# Mutations at the interface between a minibinder and a phage metallopeptidase domain-containing protein

Target, a phage metallopeptidase domain-containing protein from Bacillota (possibly a single domain of it): MKAFPFPDKISSRQELARDLLYRKIPAADRGKITDQAWETGAKAARELIRSRPGADIYEHVKHQGLAVEFEEKDNVAGNLRYFSEYFPAAKKIVVYVEAVKKWAASNNLPFEKALEIMLAHELFHHLECTKYGLTAEQYTVPTWQIGKFKWGKSSILALSEIGAHGFAYTYFELMNKSGIKTDRPSR

Starting design, a 66-residue minibinder: MEIIQAVAFRPDDDTLVFRFVLRDDDGNLKRIDYVLRSDGSLSSTFEPFRYRPVEPLDGDEPPFYY

This is the structural model for those sequences.
Amino acid sequence: MKAFPFPDKISSRQELARDLLYRKIPAADRGKITDQAWETGAKAARELIRSRPGADIYEHVKHQGLAVEFEEKDNVAGNLRYFSEYFPAAKKIVVYVEAVKKWAASNNLPFEKALEIMLAHELFHHLECTKYGLTAEQYTVPTWQIGKFKWGKSSILALSEIGAHGFAYTYFELMNKSGIKTDRPSR
Amino acid sequence: MEIIQAVAFRPDDDTLVFRFVLRDDDGNLKRIDYVLRSDGSLSSTFEPFRYRPVEPLDGDEPPFYY
Repeated sequence: MKAFPFPDKISSRQELARDLLYRKIPAADRGKITDQAWETGAKAARELIRSRPGADIYEHVKHQGLAVEFEEKDNVAGNLRYFSEYFPAAKKIVVYVEAVKKWAASNNLPFEKALEIMLAHELFHHLECTKYGLTAEQYTVPTWQIGKFKWGKSSILALSEIGAHGFAYTYFELMNKSGIKTDRPSR
Repeated sequence: MEIIQAVAFRPDDDTLVFRFVLRDDDGNLKRIDYVLRSDGSLSSTFEPFRYRPVEPLDGDEPPFYY
């Protein structure tokens, strides 16, 4: 139904299974923690839009003090293609232009729309690092378990990606409904 | 320094990885892998942890970390 290429809420739940600690998460908890992580992102998107009505994603990124750098390459490592990266210490987003072009072509999107989606994804990681706290930390499992003895706590990194999905999806759903960045002439 | 995630896993039959994601006092995430191979070699890597949107390549369902 939706033409949006990022996962919707249901599809985003599959991200949890990619976490290395997935099998340690009780099945009864999996649904609620993915829903909570998604809603963290969705709430952040609503707050961002309310804070600066009419701003586009480029203006939001600039307002947060983030630099955007473009590398004219694809970025494939193992079986994964990386479209962009957020570097917290450097306060920058790096975009892998050839990777984003391939993704845009696969999804019948103009490059600029694909870029906006990637920037929204990385902007959420900036917000969780600087404002909301890491979404990954909303749930922990024991790091080590031998029989009944449990030791240490480990966060679920996939929850931060689910939060980024919720942020980007909600941001563009609301921007589309509001017509904030329409460039089409109208009567 | 605070441990965010620690895990031991096998990316293949010949390799055991102990991975640590840490947060330093400035809030930056770092990743340390200790890699033990079946031939007895041991190596380690240290790098900034990176937030990245990804898509698996067609026909593959890889884990995030290899």

The site includes two target strands that pair with binder strands through backbone hydrogen bonds. The binder's N-terminal strand runs along target S154 and S155, near L20, L21 and L157. Binder residues 51 to 56 follow target L80 to Y86, beside the helix carrying M118, H121, E122 and H125.

All structures and outcomes here are computed, not measured in an assay. Each step mutates the template, meaning the best design so far, and is compared with it.

## The N-terminal strand and outlying contacts

Step 1 places Q5->N on the binder, and predicted binding is flat against the template. Glutamine hydrogen-bonds to target D19 and the S155 backbone and packs against L21, S154 and L157. The shorter asparagine keeps the S155 and L157 contacts and bonds to S154 instead of D19, which may offset its lost reach. Q5 stays.

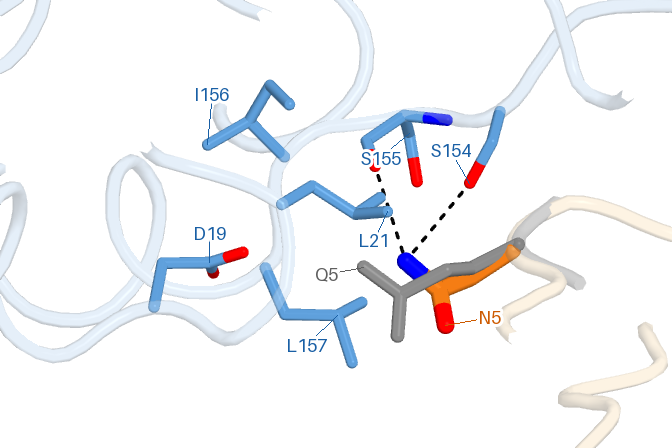
Q5->N near target D19, L21, S154, S155 and L157, with the old side chain in gray, the new one in orange and target residues in blue. Dashes in these pictures mark polar contacts in a single prediction; the discussion ignores those that don't recur across predictions.

With V7->I in step 2, the modelled complex seems more loosely bound. Valine rests against target L20 and L21, whereas the isoleucine variant cannot be placed reliably. The extra carbon may crowd the leucines, but there are no new contacts to confirm this. V7 stays.

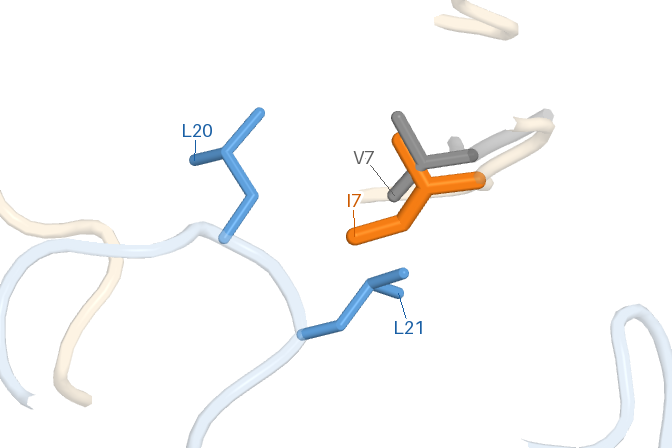
V7->I beside target L20 and L21.

In step 3, L29->N and F64->Q together make predicted binding weaker. Binder L29 lies against target L134, and F64 grazes target R18 and L80. Both become polar amides, and the binder's position becomes uncertain. Neither mutation can be blamed individually, and both are dropped.

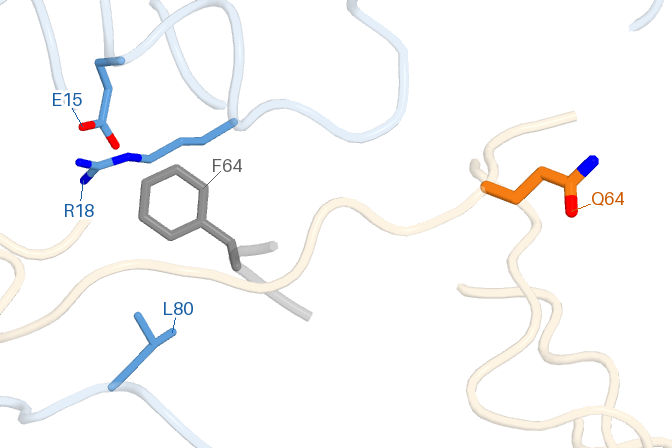
F64->Q near target E15, R18 and L80, with the variant laid onto the earlier design's pose.

## The paired strands and their surroundings

Step 4 puts P53->T on the binder, and predicted binding rises sharply. Proline pairs with the backbone of target F83 and packs against F83, M118 and H121. Threonine keeps the M118 contact, extends the pairing to S84 and hydrogen-bonds to E122, while binder E55 gains a salt bridge to target R81. Threonine suits a strand and has both a backbone NH and a hydroxyl, which proline lacks; these probably account for the gain. This variant becomes the template.

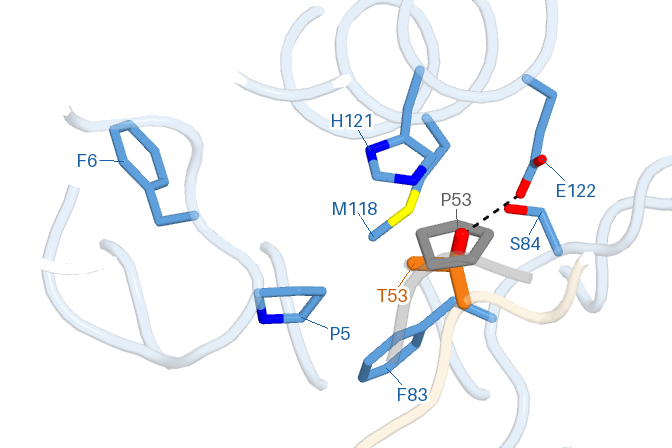
P53->T among target F83, S84, M118, H121 and E122.

With A6->N in step 5, the predicted complex seems much more loosely bound. Both residues make a backbone hydrogen bond to target S154, and asparagine adds contact with T143. Binder Q5 loses its bond to target D19, but that also happens harmlessly in step 1. The contacts leave the drop unexplained, although asparagine is generally a poor strand former. A6 stays.

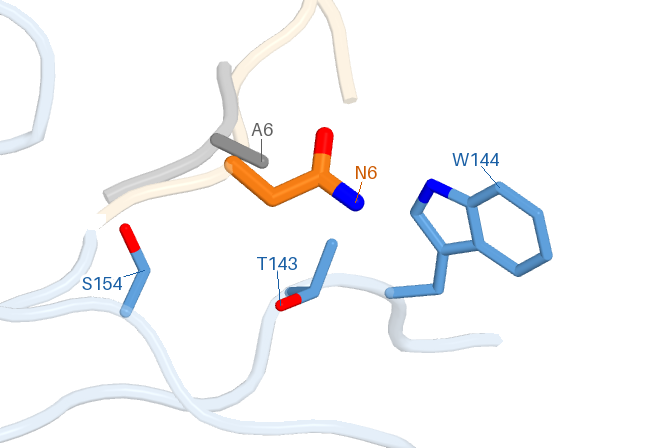
A6->N near target T143, W144 and S154.

In step 6, L29->Y makes computed binding much weaker. Tyrosine touches target L134 just as leucine does. Elsewhere, binder I4 meets target E137, binder E2 moves away from that like charge, and Q5 again loses target D19. The bulky ring may displace the N-terminal strand, though these shifts do not clearly explain so large a loss. L29 stays.

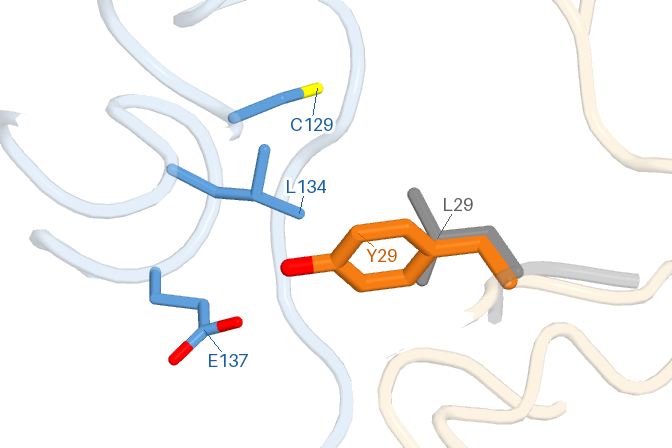
L29->Y near target C129, L134 and E137.

Step 7 brings Y51->F to the binder, and predicted binding is up. Either ring packs against target Y86, P88, H125 and C129, with the backbone paired to Y86. Binder T53 shifts its packing from target M118 to H121. The tyrosine hydroxyl has no evident partner, so removing it may avoid the cost of burying a polar group. F51 joins the template.

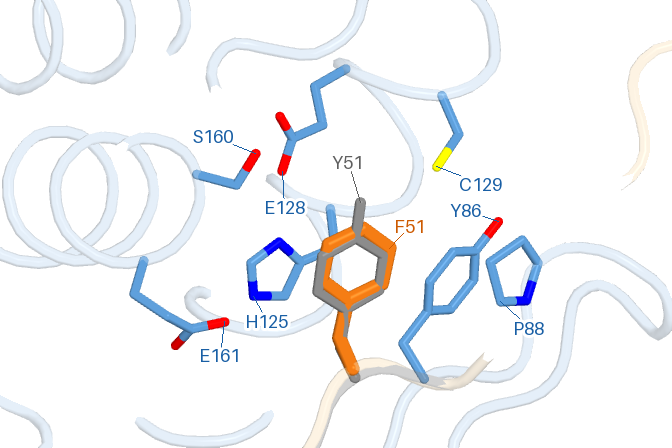
Y51->F among target Y86, P88, H125 and C129.

With R50->M in step 8, the modelled complex seems more loosely bound. Arginine forms a salt bridge with target E85 and lies against F87. Methionine preserves only the F87 contact, which suggests that the positive charge matters. R50 stays.

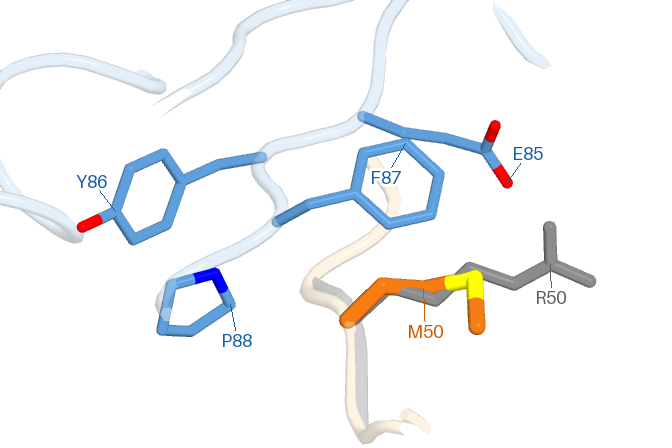
R50->M beside target E85 and F87.

In step 9, T53->P makes predicted binding far weaker. In this template, threonine pairs with target F83 and S84, hydrogen-bonds to H121 and E122, and packs against P5 and H121. Proline merely rests against target Y82 and F83, and binder F51 loses contact with target P88. The reversal supports a need for hydrogen bonding at position 53, and T53 stays.

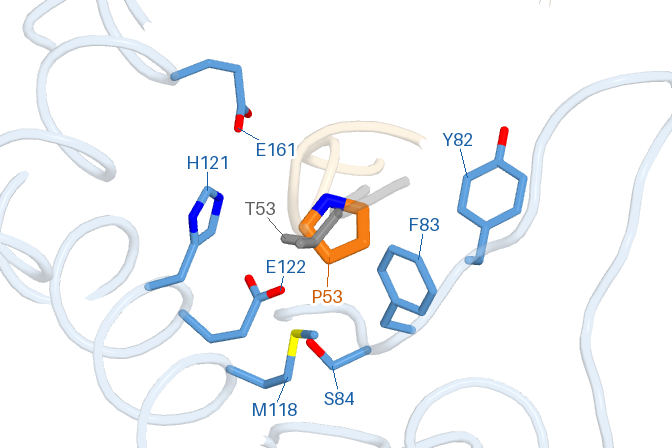
T53->P near target Y82, F83, S84, H121 and E122.

Step 10 sets V21->Y on the binder, and computed binding falls steeply. Valine only brushes target L157, while tyrosine packs against it. However, binder F49 loses its own contact with L157, and binder T53 and P62 lose target P5 and R18, respectively. The larger ring may compete with F49 for space. V21 stays.

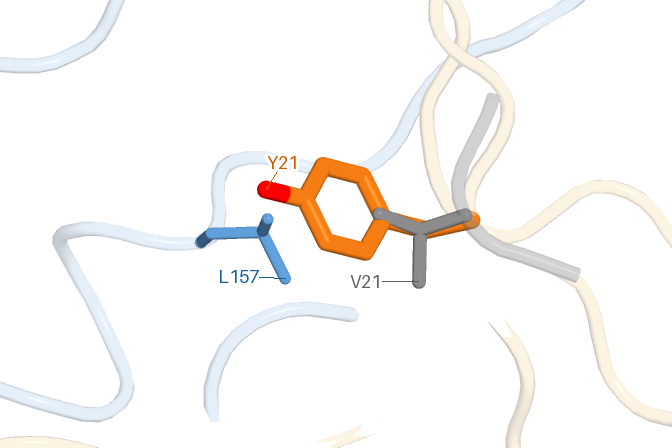
V21->Y beside target L157.

## The loops, the tail and nearby strand positions

With L57->D in step 11, the predicted complex seems far more loosely bound. Leucine packs against target V76, N79 and R81 and pairs with the N79 backbone. Aspartate still touches and hydrogen-bonds to N79, but loses the backbone pairing and the other packing. Binder Y66 also leaves target E15 and L157. A short, charged side chain is probably a poor replacement for this hydrophobic anchor, and L57 stays.

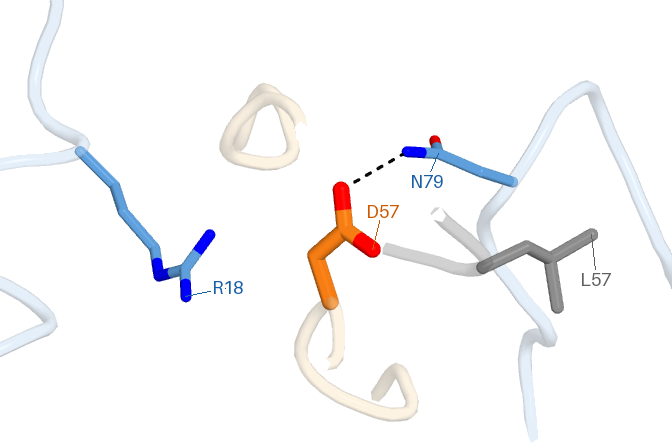
L57->D near target R18 and N79, with the old binder laid onto the new pose.

In step 12, P56->A and E61->P together make predicted binding stronger. Binder P56 packs against target R18, whereas A56 only skims N79 and L80. Binder E61 has no lasting contact, but P61 takes over the packing against R18. Binder D58 gains a hydrogen bond to target N79, and binder P62 reaches target L80. The loop may settle better with its proline relocated, although neither mutation is tested alone. Both enter the template.

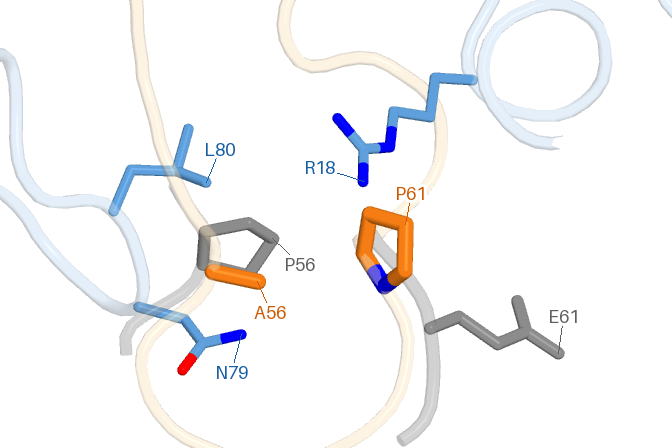
P56->A and E61->P near target R18, N79 and L80.

Step 13 combines F49->V and T53->D on the binder, and predicted binding is far down. The template has F49 against target L157 and T53 bonded to target H121 and E122; the variant has no dependable placement. Valine may fall short of L157, and aspartate may repel E122, but the two effects cannot be separated. Both mutations are dropped.

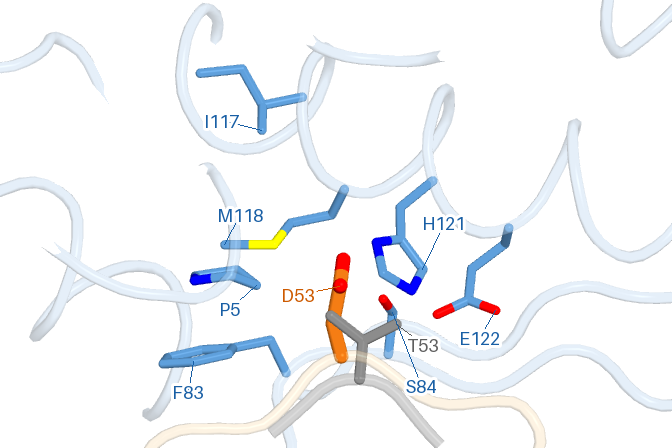
T53->D near target F83, S84, H121 and E122.

With K30->Y in step 14, the modelled complex seems about as tightly bound. Neither side chain makes persistent contact with the target, which probably explains the indifference. Binder Y66 loses its hydrogen bond to target E15 without apparent cost. K30 stays.

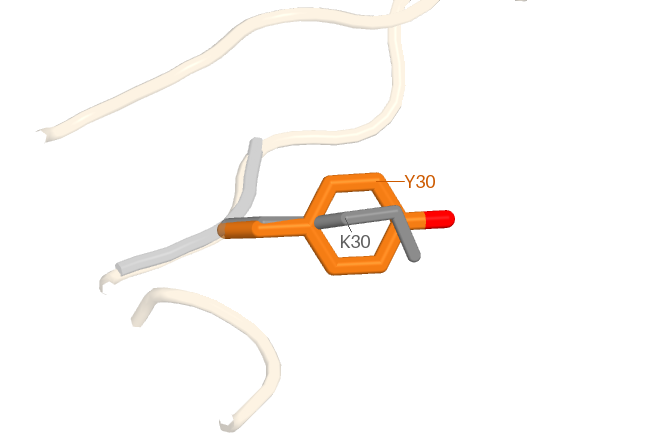
K30->Y, with no target residue close enough to be drawn.

In step 15, Y66->F makes predicted binding essentially no different. Tyrosine hydrogen-bonds to target E15 and packs against L157, A158 and E161. Phenylalanine cannot form that bond and makes only light contact with L157 and E161. Binder Y65 shifts from target L80 to E161, possibly compensating. Y66 stays.

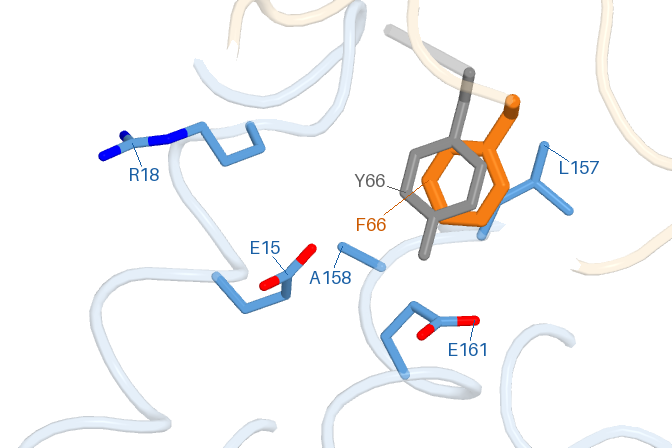
Y66->F near target E15, L157, A158 and E161.

## The resulting complex

The best design carries Y51->F, P53->T, P56->A and E61->P. Its interface is modelled with confidence, and it is predicted to bind much more strongly than the starting design.

Final design: MEIIQAVAFRPDDDTLVFRFVLRDDDGNLKRIDYVLRSDGSLSSTFEPFRFRTVEALDGDPPPFYY

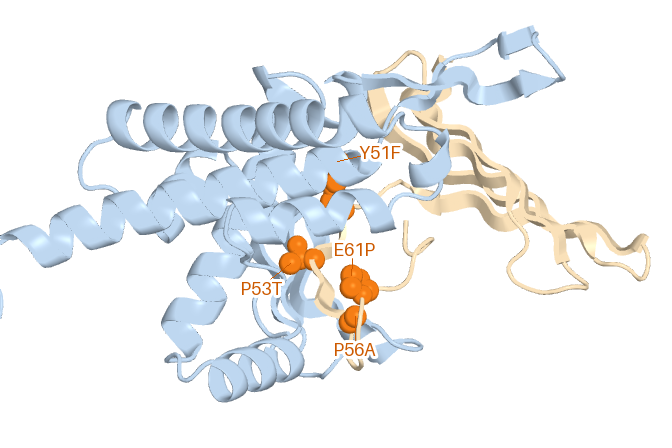
The whole final complex, with the target in pale blue, the binder in pale orange and the side chains that differ from the start as orange spheres.

## What this target wants from a binder

The predictions favor backbone pairing with both target strands, supported especially by binder positions 50 to 57. They favor a positive charge at 50 facing target E85, a nonpolar aromatic ring at 51 against Y86 and H125, and threonine at 53 to pair with F83 and S84 while bonding to H121 and E122. Position 57 does better with leucine against target V76 and R81, and the surrounding segment with A56 and P61 taken together.

Elsewhere, the predictions favor keeping binder A6, V7, V21 and L29, where each larger replacement tried fares worse, even when it adds contact. Binder positions 5, 30 and 66 tolerate the substitutions tested. The choices to avoid are proline at 53, aspartate at 57, loss of the charge at 50, and the pairs F49->V with T53->D and L29->N with F64->Q.